The target was the DUF7683 domain-containing protein from Mycobacteriaceae, or possibly one domain of it: MWQLEGYNAKTEDLECEIPLPQLDSSGVRQILHIDDDQPIEPFLFEANDPATLNQLLSFSDESINVEPSLTYFLAFSSD

The starting binder was a nanobody: EVQLVESGGGVVQPGGSLRLSCVASRITKSLPYMAWYRQTPGNQRDWLATITYKGGKYYADSVKGRFTVSRDNAKNTVYLQMNSLRPEDTALYYCRDLRFGYWGQGTLVTVSS

Predicted starting complex, target first:
Amino acid sequence: MWQLEGYNAKTEDLECEIPLPQLDSSGVRQILHIDDDQPIEPFLFEANDPATLNQLLSFSDESINVEPSLTYFLAFSSD
Amino acid sequence: EVQLVESGGGVVQPGGSLRLSCVASRITKSLPYMAWYRQTPGNQRDWLATITYKGGKYYADSVKGRFTVSRDNAKNTVYLQMNSLRPEDTALYYCRDLRFGYWGQGTLVTVSS
């Protein structure tokens, strides 16, 4: 399952996880403009551009307030 | 900032095994997204394996089934177990923090025929 992860920019600690249950890997490739021949699940993608972040948040089941002090990454959680 | 130090490289015969270690200088947190890369002279660093925050493990096709990535959070250490080594595995091996892009200095692996 894809999720947004917010990190403290100074301590580098993970401070929040926002599940994106409506987002699949095809959607990630479309939003981030990633070709089909590149693996995506093994990597993190910076998601701090406001338009990109808001688009990703639309795949959350909940209304989420963005914390401006955090650095956000899109990551695949393989539980 | 995290400093990464790789170790465990050396000379081994084809078919042999080596275990690489990557130790982080800061003990106060886990290493949630760590990857191994390798580089031959004149070439880009090639991705080999990733271990994720929740224990997902991913491998490049060239090493799948031969290499295993693992982690010991108590020691702030990530490992790469390399089995069935081949001469084409000869390279400088690096670990990387995928979040903020930190690199280690590398450890040399030589597989001599």

Residues are numbered sequentially along each chain, without an antibody numbering scheme. All structures and binding outcomes here were computed, and none was measured.

The site combined target strands, carrying E5, Y7, E17, F73 and A75 to S77, with loops that included the acidic stretch from T11 to L14 and the nonpolar run of P42, F43 and L44. The nanobody reached it with all three CDR loops and the framework residue W47. Each round modified the parent sequence, meaning the best design up to that point.

What G56L and F100L did in round 1 was strengthen predicted binding. In CDR2, leucine 56 packed against target S78, replacing glycine's backbone hydrogen bond. In CDR3, leucine 100 kept target E12 but lost F73. Binder R99 gained a salt bridge to E12, while binder Y102 let go of it. Neither substitution could be credited alone, and both were carried forward.

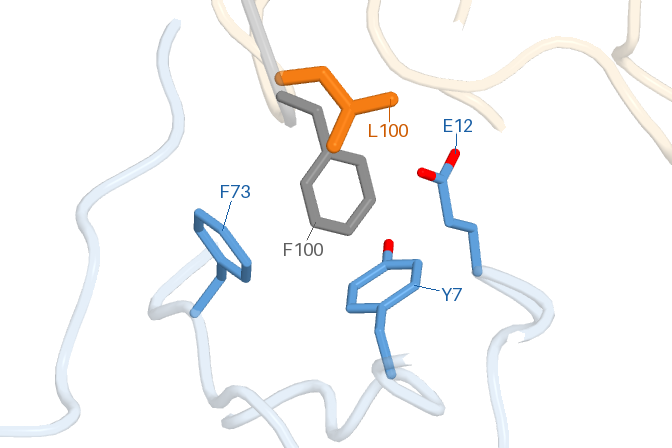
F100L is shown beside target Y7, E12 and F73, with the old side chain gray, the new one orange and target residues blue. Throughout, dashed lines are the polar contacts of just the one model drawn; the text goes by what most predictions agree on, which may be fewer bonds.

In round 2, Y33V with Y58F had little effect on predicted binding. In CDR1, Y33 had hydrogen-bonded to target E5 and lain against E5, L44 and A75, whereas valine reached only L44. In CDR2, F58 added target F76 to its contacts. A loss and a gain may have cancelled, and the parent sequence stayed.

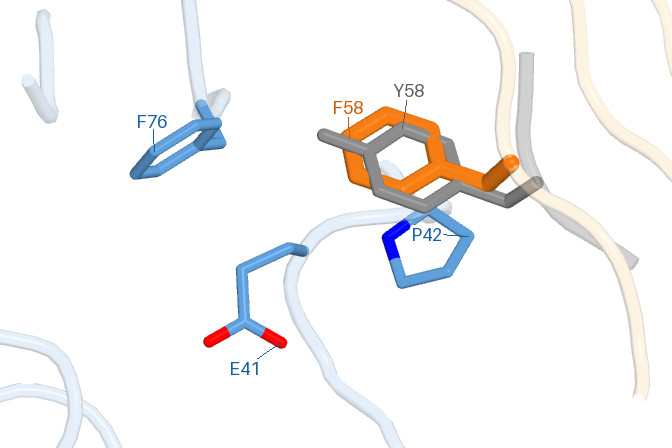
Y58F is shown with target E41, P42 and F76.

Carrying L98Y and R99M in round 3, the modelled complex appeared far less stable than the parent's. In CDR3, L98 had rested on target F43, while R99 lay against Y7, L44 and F73 and paired its charge with E12. Methionine cannot form that salt bridge, but the variant could not be placed reliably, so the cause remained uncertain.

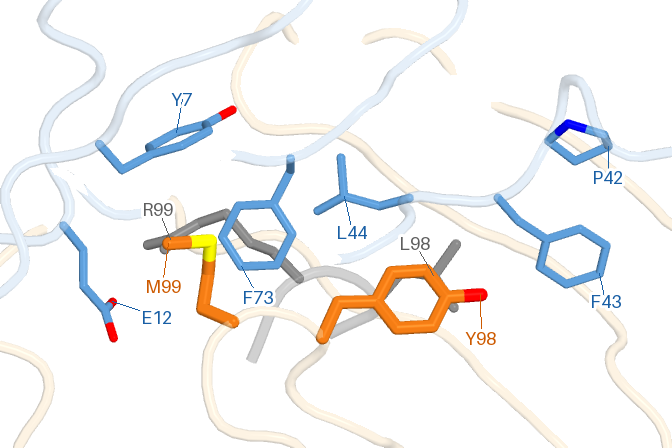
L98Y and R99M appear among target Y7, E12, F43, L44 and F73.

The predicted effect of Y33M in round 4 was to weaken binding greatly. Methionine touched target P42, F43 and L44, giving up A75 and the hydrogen bond to E5. A flexible nonpolar chain was apparently a poor replacement for a rigid ring with a polar tip.

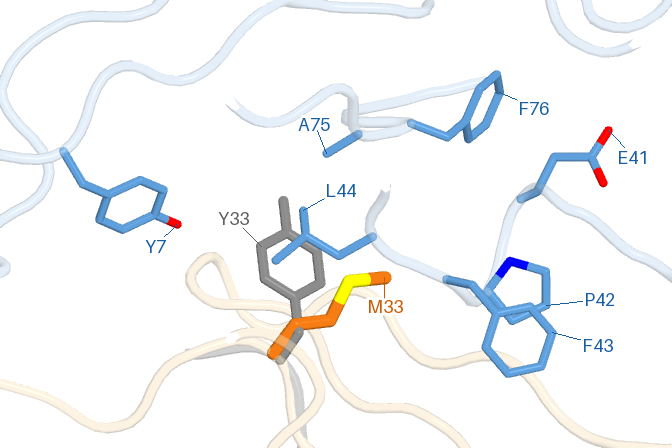
Y33M is drawn with target P42, F43, L44 and A75.

In round 5, Y33L with Y58S sharply weakened predicted binding. The pair removed two rings, one from target E5, L44 and A75 and the other from E41 and P42. No dependable arrangement of the complex emerged, so the new contacts were unknown.

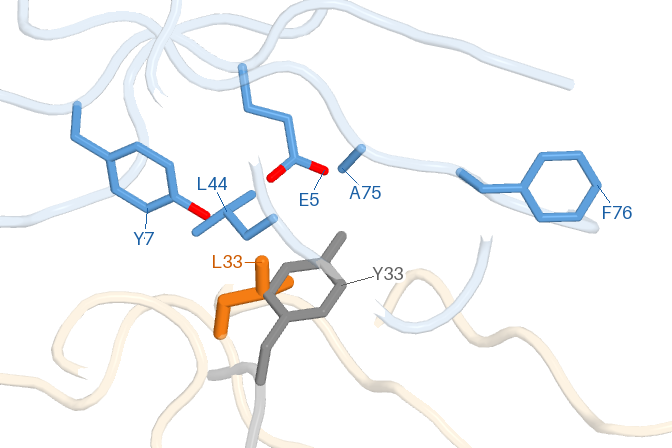
Y33L appears beside target E5, L44 and A75.

With Y33L and Y53K in round 6, the computed complex looked much less stable than the parent's. Leucine held only target L44, and lysine 53 in CDR2 kept neither of tyrosine's contacts, with target L14 and E17. Binder K54 also lost its salt bridge to E17. Adding a positive charge near an acidic residue had not produced a lasting pair.

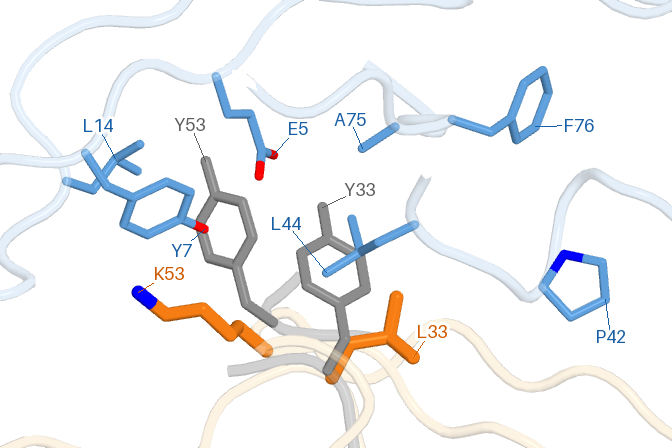
Y33L and Y53K are shown with target E5, L14, L44 and A75.

What Y53I did in round 7 was leave predicted binding about as it was. Isoleucine made no persistent contact, dropping target L14 and E17, while binder L56 picked up target S77. The tyrosine therefore seemed dispensable here, although the parent sequence retained it.

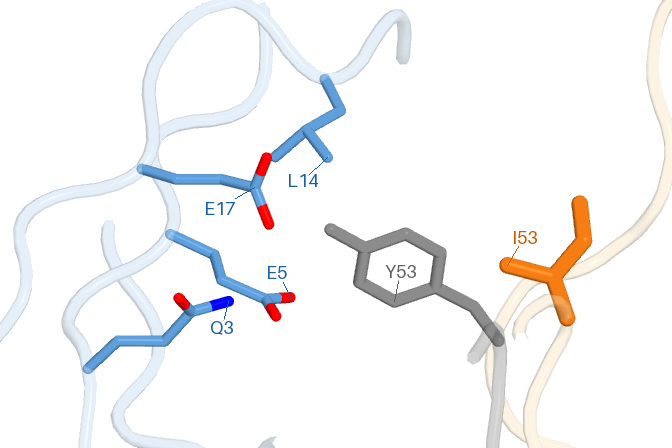
Y53I is drawn near target Q3, E5, L14 and E17.

In round 8, Y33F weakened predicted binding. Phenylalanine still covered target L44 and A75 but lost both the hydrogen bond and the packing with E5. Since only a hydroxyl had been removed, that group probably mattered in this parent.

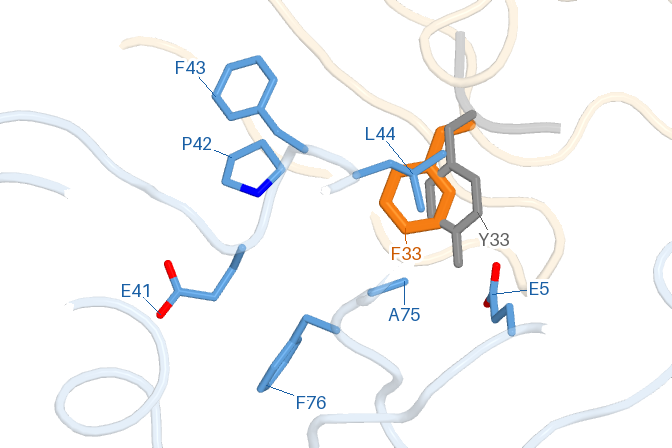
Y33F appears with target E5, L44 and A75.

Carrying Y58F alone in round 9, the modelled complex appeared more stable than the parent's. The ring kept target E41 and P42 and gained F76, a nonpolar neighbour that plausibly suited it better without the hydroxyl. This suggested that Y33V had masked a benefit in round 2. F58 joined the parent sequence.

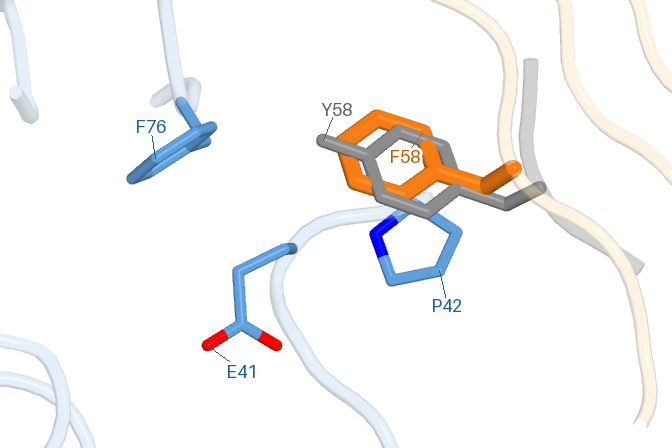
Y58F is drawn beside target E41, P42 and F76.

What T28R and F58R did in round 10 was weaken predicted binding severely. Position 28 in CDR1, previously without a steady partner, formed a salt bridge with target E12. R58 formed another with target D79, keeping P42 and F76 but losing E41. Exposed charge pairs often repay little of the cost of shedding water, and these may not have made up for the lost ring.

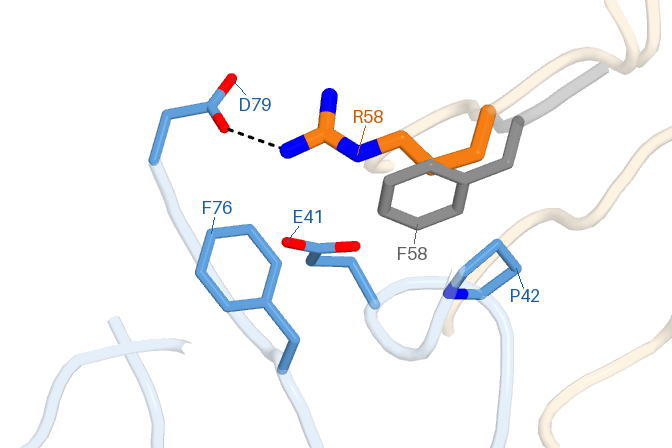
F58R is shown with target E41, P42, F76 and D79.

In round 11, P32Y improved predicted binding. Proline had made no lasting contact from CDR1, whereas tyrosine packed against target Y7 and L14 and hydrogen-bonded to the L14 backbone. Binder Y53 also gained hydrogen bonds to target Q3 and E5, although binder R99 lost its salt bridge. Covering more nonpolar surface probably helped, and Y32 was carried forward.

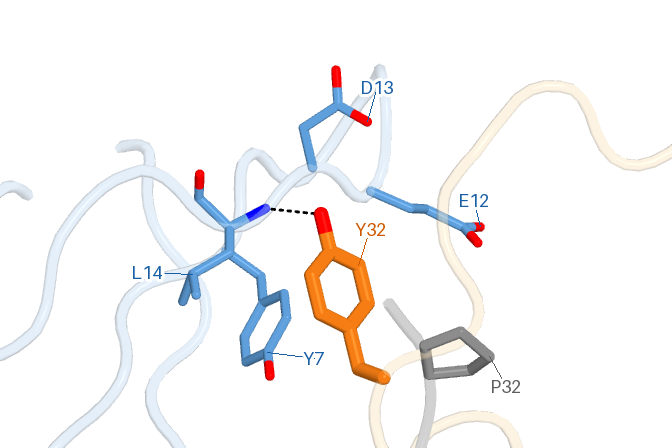
P32Y appears beside target Y7, E12, D13 and L14.

With Y33F in round 12, the computed complex seemed about as stable as the new parent's. The hydrogen bond was lost again, but this time the ring stayed against target E5 as well as L44 and A75, and binder Y53 also leaned on E5. That packing may explain the difference from round 8. Y33 was retained.

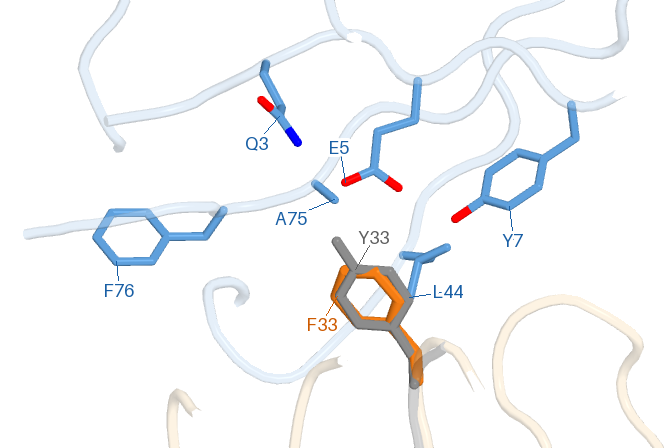
Y33F is shown among target Q3, E5, Y7, L44 and A75.

The effect of L56S and L100V in round 13 was to weaken predicted binding. Serine traded leucine's packing against target F76 and S78 for a hydrogen bond to S78, and valine lost hold of target E12. Both smaller side chains gave up packing, so either could have been responsible.

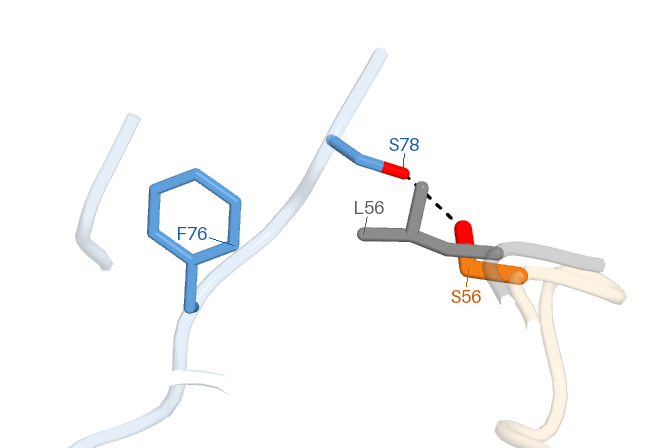
L56S is drawn with target F76 and S78.

In round 14, G55L made no clear difference to predicted binding and was not kept. Neither residue at this CDR2 position engaged the target steadily. Binder K54 lost its hydrogen bond to target S77, and binder L56 left target S78, apparently at little cost.

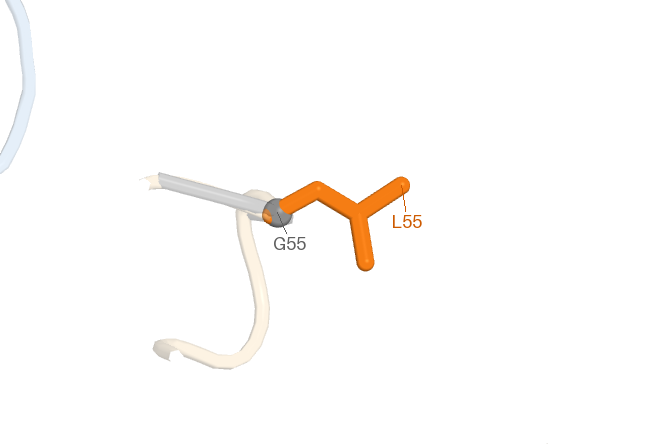
G55L is shown with no target residue close enough to draw.

Carrying K29S and T52D in round 15, the modelled complex appeared roughly as stable as the parent's. In CDR1, K29 had hydrogen-bonded to the target's T11 backbone and touched E12, whereas serine bonded to D13, perhaps an even exchange. In CDR2, D52 merely grazed target F76. Neither substitution was adopted.

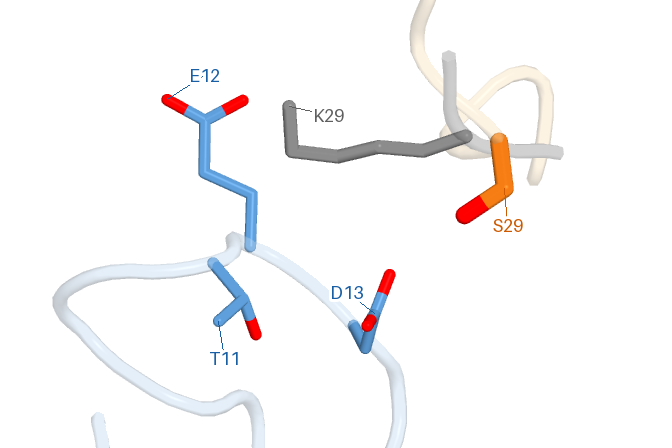
K29S appears with target T11, E12 and D13.

What T52D did alone in round 16 was leave predicted binding essentially unchanged. Threonine had lacked a steady partner, and aspartate only brushed target F76 and S77, suggesting a peripheral position. The parent sequence stood.

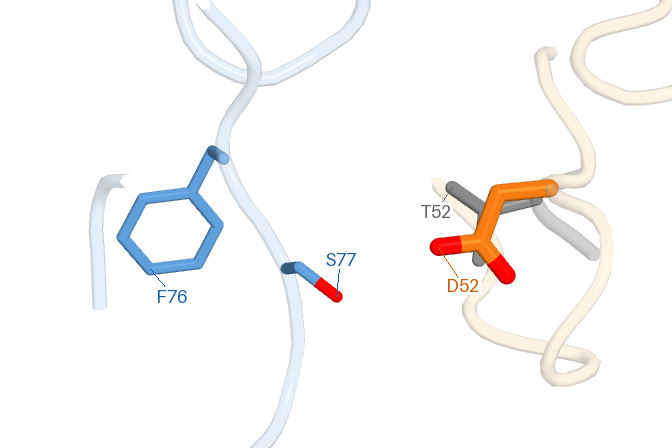
T52D is drawn near target F76 and S77.

In round 17, Y33V weakened predicted binding. Valine again kept target L44 while losing E5 and A75, and binder L98 lost contact with L44. Since this same parent had tolerated phenylalanine, the ring's reach seemed more important here than its hydroxyl.

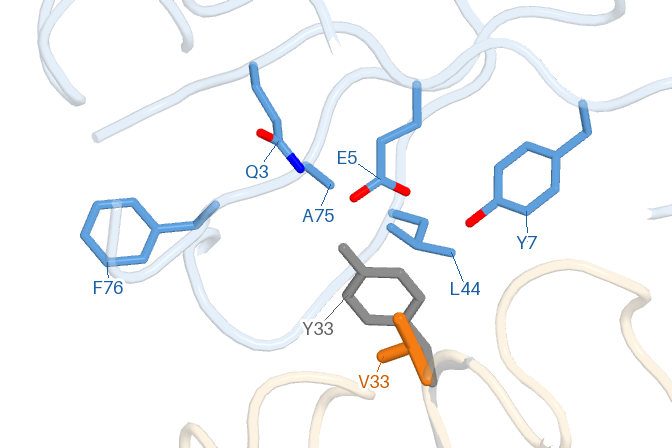
Y33V is shown beside target E5, L44 and A75.

With T50E in round 18, the computed complex looked far less stable than the parent's. Threonine in CDR2 had both touched target P42 and hydrogen-bonded to its backbone. Glutamate kept only the packing, and binder F58 lost target F76, among other changes. A longer, negative side chain that cannot ordinarily donate a hydrogen bond probably fitted poorly against this largely nonpolar loop.

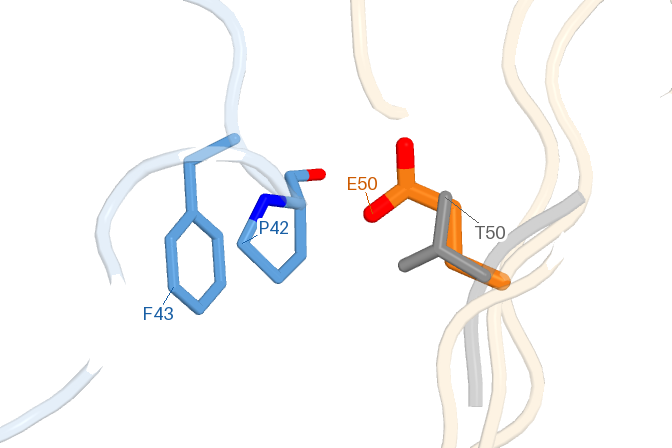
T50E appears with target P42 and F43.

The best design carried P32Y, G56L, Y58F and F100L, had a confidently modelled interface, and was predicted to bind far better than the start: EVQLVESGGGVVQPGGSLRLSCVASRITKSLYYMAWYRQTPGNQRDWLATITYKGLKFYADSVKGRFTVSRDNAKNTVYLQMNSLRPEDTALYYCRDLRLGYWGQGTLVTVSS

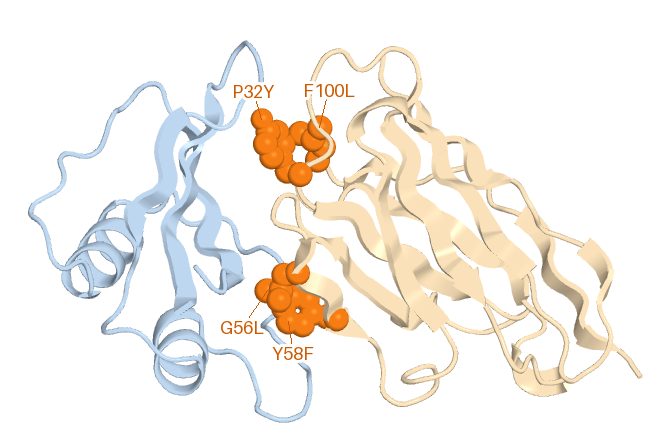
The whole final complex is shown with the target pale blue, the binder pale orange and the substituted side chains as orange spheres.

Overall, the predictions favored aromatic side chains at three binder positions: tyrosine at 32 against target Y7 and L14, tyrosine at 33 across E5, L44 and A75, and phenylalanine at 58 against E41, P42 and F76. Phenylalanine at 33 was tolerated only in the later parent. They also favored a small hydrogen-bonding threonine at 50, leucines at 56 and 100, and L98 with R99, though those two pairs were tested only jointly. Binder W47 stayed against target P42 and F43 but was never varied, while binder positions 29, 52, 53 and 55 each accepted some change.

The predictions argued against aliphatic residues at 33, glutamate at 50, and shrinking 56 and 100 together, and both variants that lost the ring at 58 fared badly. Despite the site's many acidic residues, no variant with an added positive charge improved predicted binding, and the favored surface was one of rings and leucines supported by well-placed hydrogen bonds.